The target is a GLOBIN domain-containing protein from Rhabditida.

Target sequence: ETNHFSFQVFDDVITTVEEKPADVSDACSRLTSVGKMHRTKVSGMDGSQFQQMEEPFLHMISEVLQDRYNDKAENLFRKFYQFCLKYILEGFNS

Starting binder: MKKKIEKFKKRWREARKKVIKELKSKIRKNRALYFAMIAMLVALDILIEEFEKEKLSEEEKEEELEKLEEYAEEAIEFILDFLEEEKEKQ

All structures and binding outcomes here are computed predictions, and none has been checked by experiment.

The first step is A32G+M40S, in the binder's second helix. A32 rests against the target's V64, and M40 against its A73, L76 and F77. The result is a poorer predicted binder, for which no reliable bound arrangement emerges. Both substitutions remove nonpolar surface from a greasy contact, and glycine can loosen a helix, so either could be responsible. The starting design remains the incumbent, the best so far.

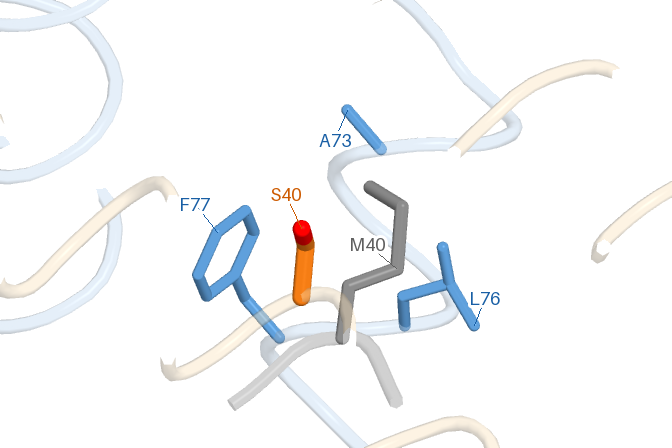
M40S beside target A73, L76 and F77, with the old side chain in gray, the new one in orange and target residues in blue. The close-ups each come from a single predicted structure, whose polar contacts are dashed; some don't hold up in repeat predictions, and the text doesn't count them.

Further along that helix, L47E replaces a leucine lying against the target's K79. Predicted binding is essentially unchanged. The glutamate keeps that contact and adds a salt bridge to the lysine, while binder A43 loses touch with target F80. An exposed ion pair competes with water, which may explain why it earns so little. The leucine stays.

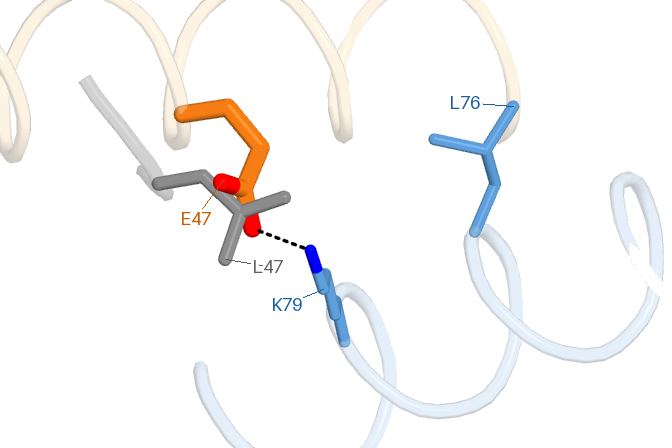
L47E with target L76 and K79.

Y34S+F35T changes neighboring aromatics. Y34 leans on and hydrogen-bonds to the target's E18, while F35 sits among its F7, F10, I14, F57, I61 and F80. Predicted binding weakens, and the pair is dropped. The model no longer places the binder with confidence. Small polar side chains probably cannot cover what the rings did, though their separate costs are unknown.

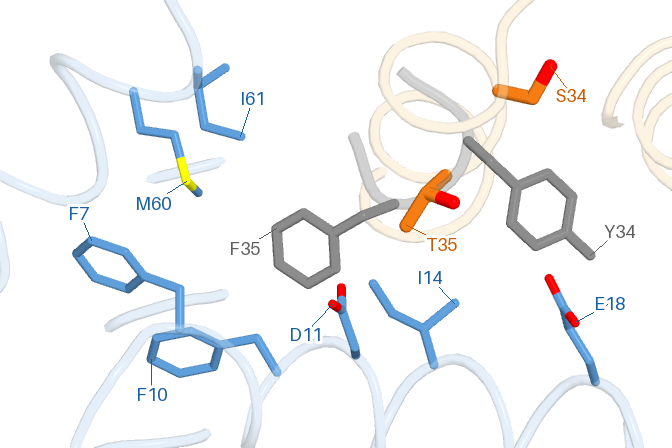
F35T and Y34S with target F7, F10, D11, I14, E18, M60 and I61.

Next, I46L reshapes a second-helix side chain that touches the target's F83. This makes no real difference to predicted binding. Leucine reaches target V24 and F80 as well as F83, and binder E50 pairs with target K86. Either isomer seems to suit this nonpolar patch, and the incumbent stands.

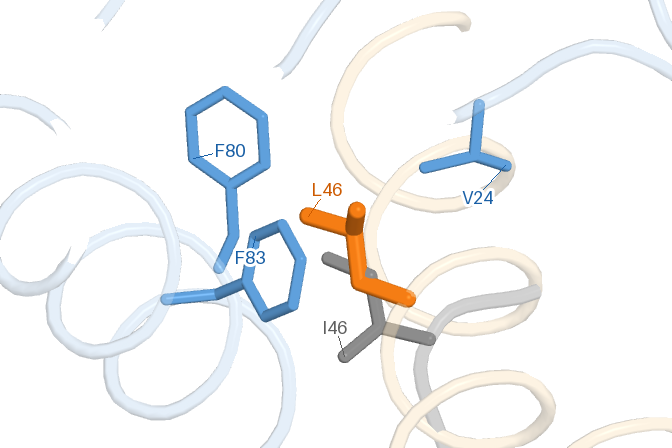
I46L with target V24, F80 and F83.

A36I+A43G enlarges one alanine and shrinks another. A36 touches the target's F77, and A43 its L76 and F80. This design is a better predicted binder and becomes the incumbent. I36 spans target I61, V64, L65 and F77, while G43 only grazes the surface. Binder I46 and E50 now reach target K79, and L47 reaches target L76. Isoleucine plausibly fills a hollow that alanine left open, but glycine may also let the helix settle, so the credit cannot be divided.

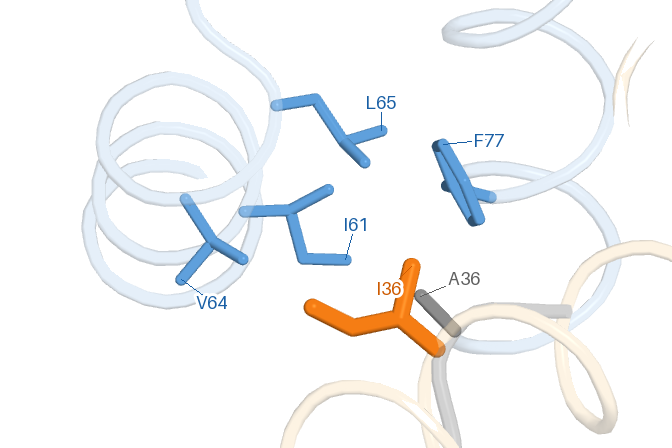
A36I with target I61, V64, L65 and F77.

In F35K+E49H, the binder gives up a phenylalanine nestled against target F10, I14, F57 and F80, and a glutamate that just brushes target V24. Predicted binding holds level, so the incumbent is kept. K35 forms a salt bridge with target D11 and a hydrogen bond to T15, and H49 settles against V24. Binder R31 loses its own bridge to D11. The new polar contacts may offset the lost ring, which is evidently dispensable in this setting.

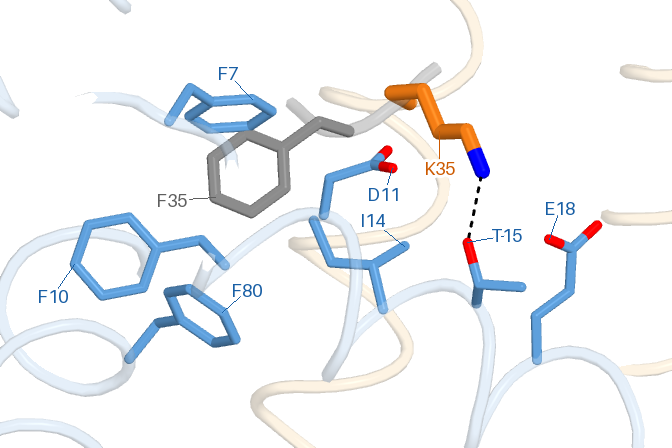
F35K with target F7, F10, D11, I14, T15, E18 and F80.

E49H+K53R pairs the same histidine substitution, at the fringe of target V24, with a change to a second-helix lysine that has no lasting target contact. The design is neither a better nor a poorer predicted binder, and is set aside. H49 again meets V24, R53 finds no partner, and binder F78 and F82 slip off target L65. The histidine's extra contact appears to be worth little overall.

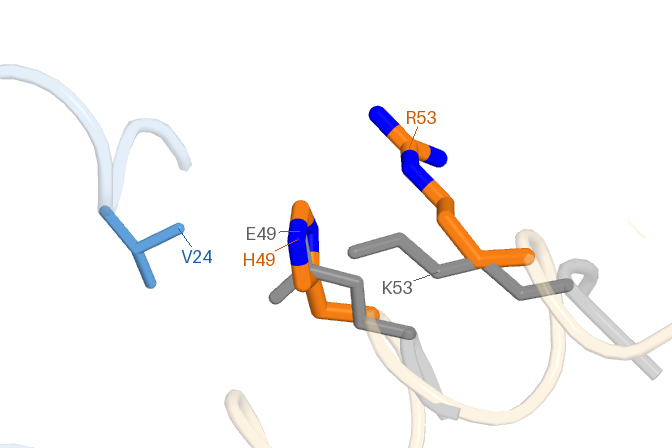
E49H and K53R with target V24.

On the third helix, F78Y adds a hydroxyl to a ring that lies against the target's L65 and R68. Predicted binding is much weaker, and the phenylalanine stays. The tyrosine hydrogen-bonds to the backbone of R68 and lies against target K72 and A73 instead of L65. Binder F35, M40 and L44 lose contacts with target F80, A73 and L76, respectively. Satisfying the hydroxyl may pull the ring out of place and disturb the nonpolar core.

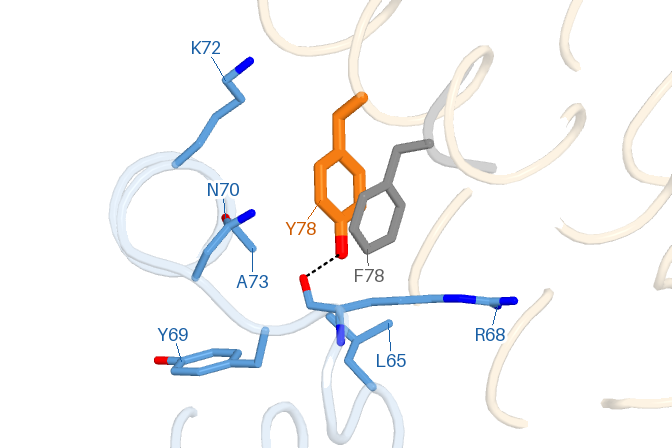
F78Y with target L65, R68, Y69, N70, K72 and A73.

K53R now comes alone, replacing the lysine that makes no regular contact with the target. Nothing much changes in predicted binding. The arginine is just as unengaged and carries the same charge, which likely explains the tie. It is not adopted in this step.

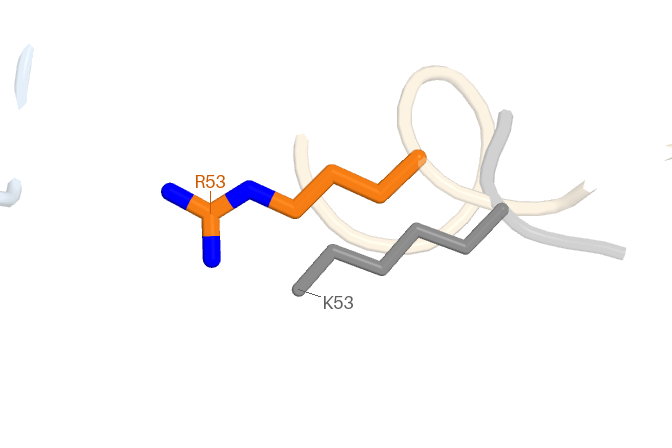
K53R, with no target residue near enough to be drawn.

K53R+E64F combines that swap with one in the third helix, where binder E64 also has no stable target partner. This is a much poorer predicted binder and is discarded. R53 forms a salt bridge with target E90, and F64 stays clear of the target, but binder F35 loses target F57 and F80, and L44 loses target L76. Since K53R alone was neutral, suspicion falls on E64F. Any effect is presumably indirect, as the contacts at position 64 offer no explanation.

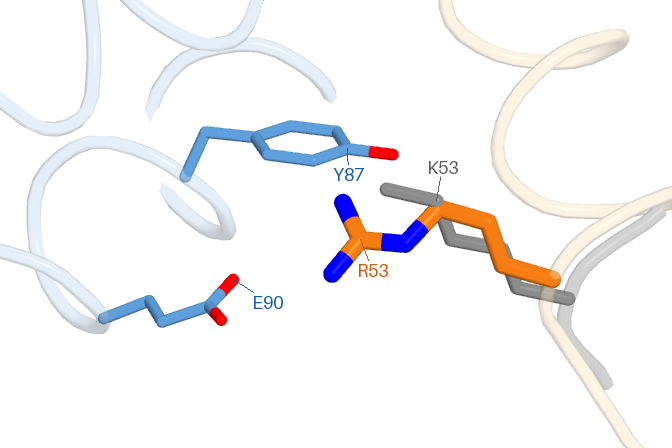
K53R with target Y87 and E90, the old binder overlaid on the new pose.

With I38S+F78L, the binder trades an isoleucine that currently has no consistent target contact and the ring lying on target L65 and R68. Predicted binding comes out about even, leaving the incumbent in place. S38 touches target I14, and L78 keeps R68 but not L65. Binder K24 and E70 gain salt bridges to target E18 and K72. Set beside F78Y, this suggests that position 78 accepts a smaller nonpolar group more readily than a polar tip.

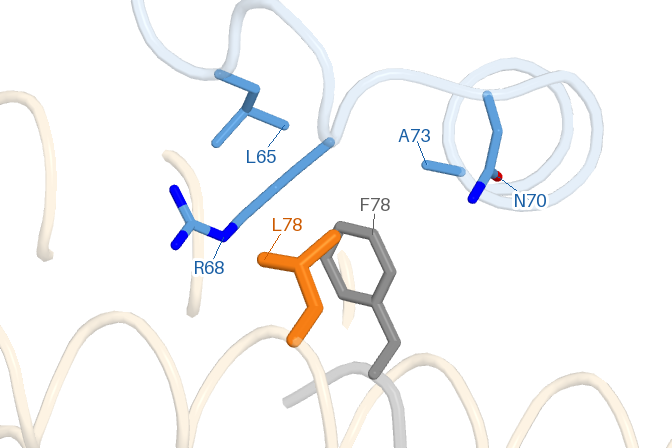
F78L with target L65, R68, N70 and A73.

Y34H alters the ring that rests on and hydrogen-bonds to the target's E18. The two designs are comparable predicted binders. Histidine preserves both interactions, so a smaller ring able to donate a hydrogen bond seems sufficient. Tyrosine is retained.

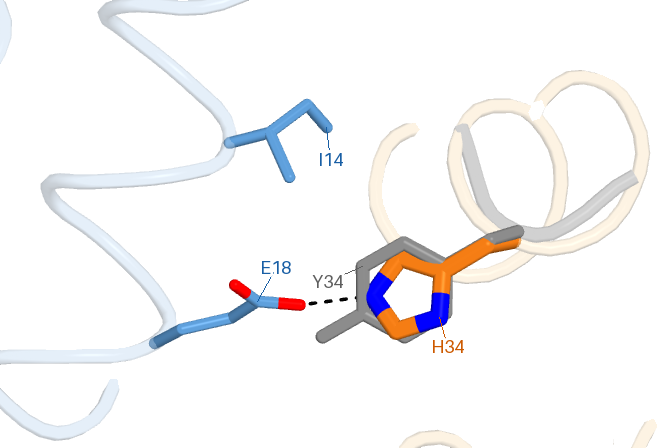
Y34H with target I14 and E18.

L33K+K53R replaces a leucine touching target V64 near the start of the second helix, along with the unengaged K53. Predicted binding is stronger, and both substitutions enter the incumbent. K33 still touches V64, R53 still has no steady partner, and binder R16 gains contact with target V24. Because K53R alone did nothing, L33K is the likelier contributor. Lysine can offer its hydrocarbon stem to valine while its charge faces water, although the contacts do not clearly explain the gain.

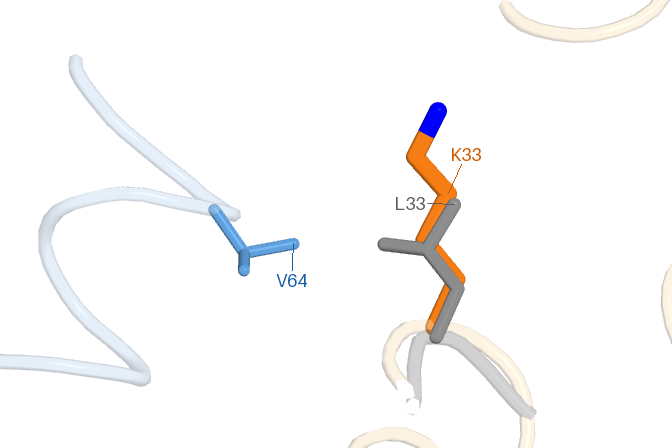
L33K with target V64.

K9N+F82M changes a first-helix lysine that sits clear of the target and a third-helix ring lying against target L65 and R68. The outcome is a poorer predicted binder, so neither is kept. M82 holds the same partners and N9 has none, while binder R16 and D45 lose target V24. A flexible methionine may fit less snugly than a flat ring, or asparagine may weaken the first helix.

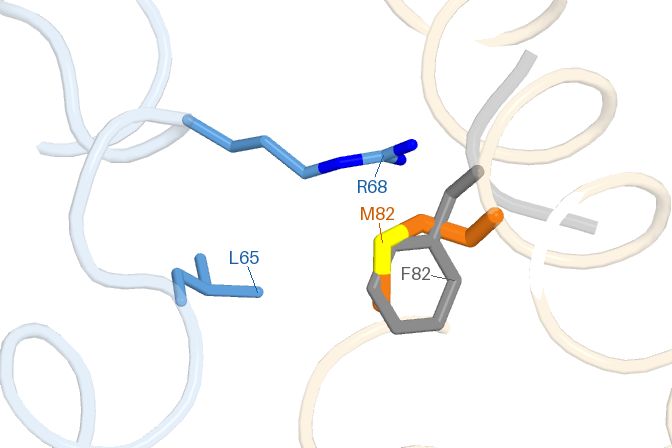
F82M with target L65 and R68.

F82W puts a larger ring in place of the same phenylalanine, beside target L65 and R68. Predicted binding is weaker, and F82 stays. Tryptophan keeps both partners and extends to target V64, but binder K33 loses V64 and R16 loses target V24. The extra bulk may crowd its neighbors, so reaching more of the target need not help.

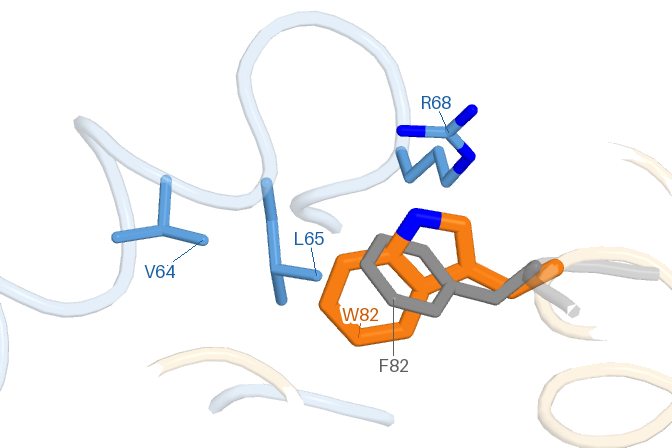
F82W with target V64, L65 and R68.

K33A+L44V shortens second-helix side chains that touch target V64 and L76, respectively. The design is a poorer predicted binder and goes no further. A33 no longer reaches V64, though V44 still meets L76. Binder R16 and D45 lose target V24, and I38 loses target V17 as V42 gains it. The missing lysine stem could matter, as could valine's shorter reach and lower preference for helices.

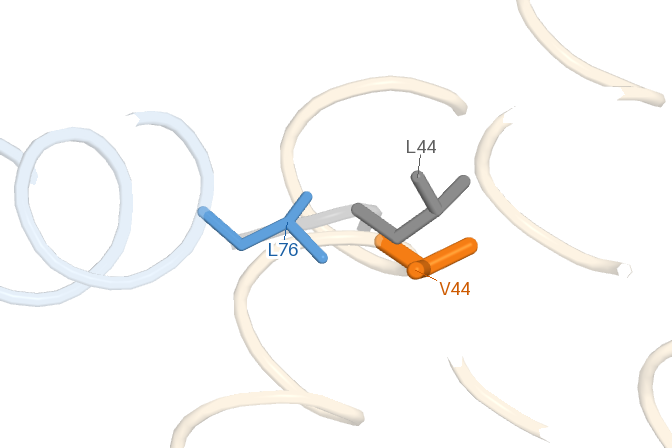
L44V with target L76.

L47A trims the leucine that now lies against target L76 and K79. Predicted binding is much stronger, making this the new incumbent. The binder shifts its pose, and A47 meets target F83. In the first helix, R16 hydrogen-bonds to the backbone of target V17 and E18, and K24 forms a salt bridge with target E19, while binder R28 gives up its bridge to E18. A small side chain probably allows a seating that leucine obstructed. That would also fit the earlier tie with glutamate, which is similarly bulky.

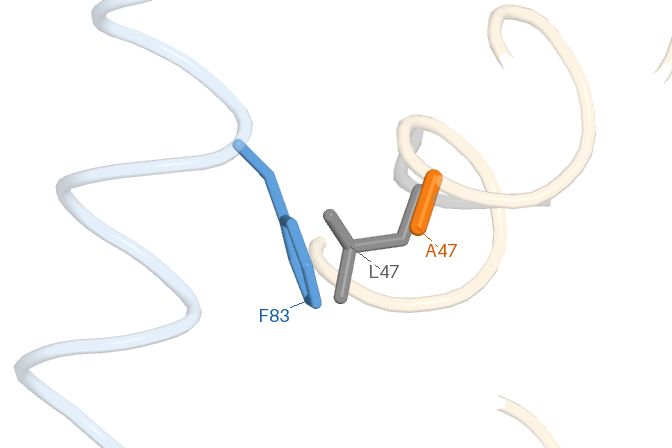
L47A with target F83, the old binder overlaid on the new pose.

R16G+Y34W changes residues that converge on one part of the target. R16 hydrogen-bonds to the backbone of V17 and E18 and lies against P21, while Y34 touches and hydrogen-bonds to E18. This is a far poorer predicted binder, and the incumbent stands. Neither new residue holds a target contact, and binder K24 loses its bridge to target E19. Glycine cannot replace arginine's hydrogen bonds, and tryptophan may not fit where tyrosine and histidine did, but the effects are not separable.

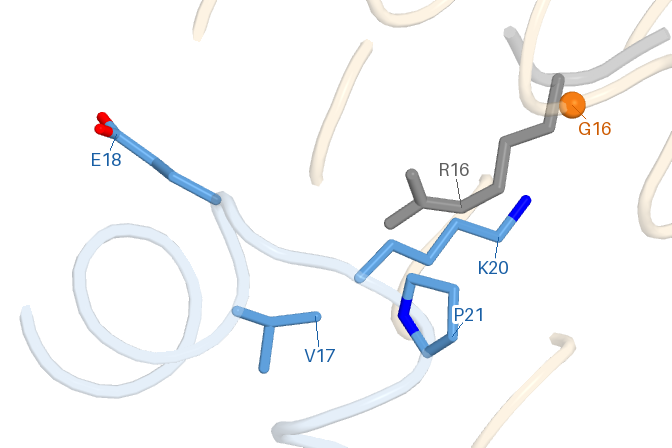
R16G with target V17, E18, K20 and P21.

I36S+E86Q replaces the isoleucine set among target I61, V64, L65 and F77, and a third-helix glutamate paired with target R68. Predicted binding is far weaker, and the pair is rejected. S36 keeps only I61, and Q86 has no lasting partner. The pose moves, breaking binder R16's hydrogen bonds to target V17 and E18 and K24's bridge to target E19. Losing the nonpolar plug, the ion pair or both probably unseats the binder.

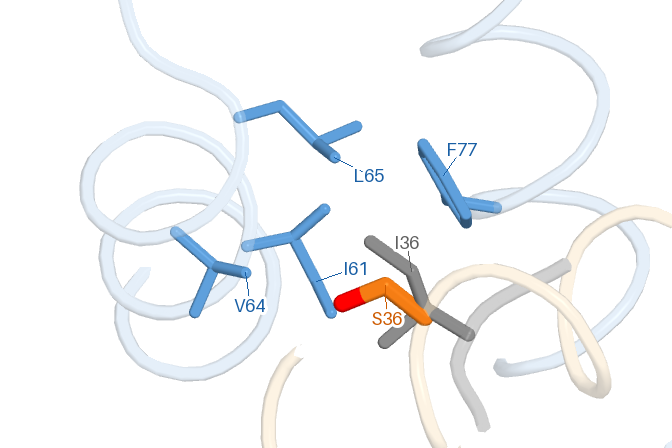
I36S with target I61, V64, L65 and F77.

The best design overall is the one made by L47A. It carries L33K, A36I, A43G, L47A and K53R, has a confidently modelled interface, and is a far better predicted binder than the start.

Final binder: MKKKIEKFKKRWREARKKVIKELKSKIRKNRAKYFIMIAMLVGLDIAIEEFEREKLSEEEKEEELEKLEEYAEEAIEFILDFLEEEKEKQ

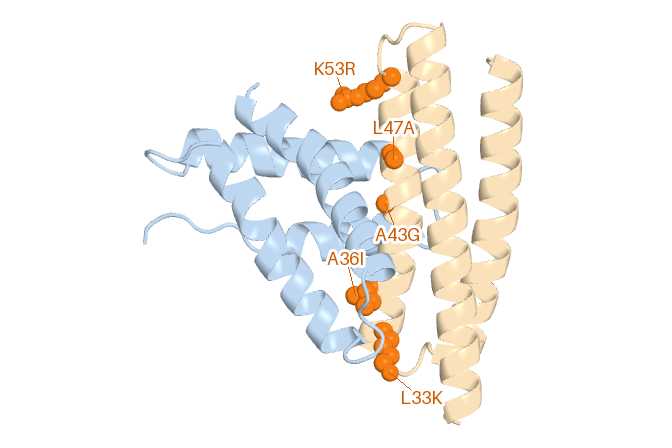
The final complex, with the target in pale blue, the binder in pale orange and the side chains that differ from the start as orange spheres.

For this target, the predictions favor a second helix with nonpolar side chains sized to fit. Binder I36 covers target I61, V64, L65 and F77, M40 lies on L76 and F77, and I46 meets C28, F83 and Y87. The clearest single lesson is to keep position 47 small, with alanine facing target F83. Glycine at 43 and lysine at 33 belong to the best design, though neither was tried alone. On the third helix, the predictions favor phenylalanine at 82, against target L65 and R68, and phenylalanine or perhaps leucine at 78.

Around that core, the favored design offers matched polar groups. Binder R16 donates hydrogen bonds to the backbone of target V17 and E18, and a hydrogen-bonding ring at 34, tyrosine or histidine, meets E18. Binder K24 pairs with target E19, E50 and E54 with target K86, R53 with target E90, and E85 and E86 with target R68, although their individual worth in this pose is untested.

The predictions disfavor tyrosine at 78, tryptophan at 82 and probably phenylalanine at 64. They also argue against small polar residues at 36 or 40 and glycine at 16, though those came only in paired substitutions. An added salt bridge or hydrogen bond does not by itself promise stronger predicted binding, and seems to count for less than how the helices sit against the target.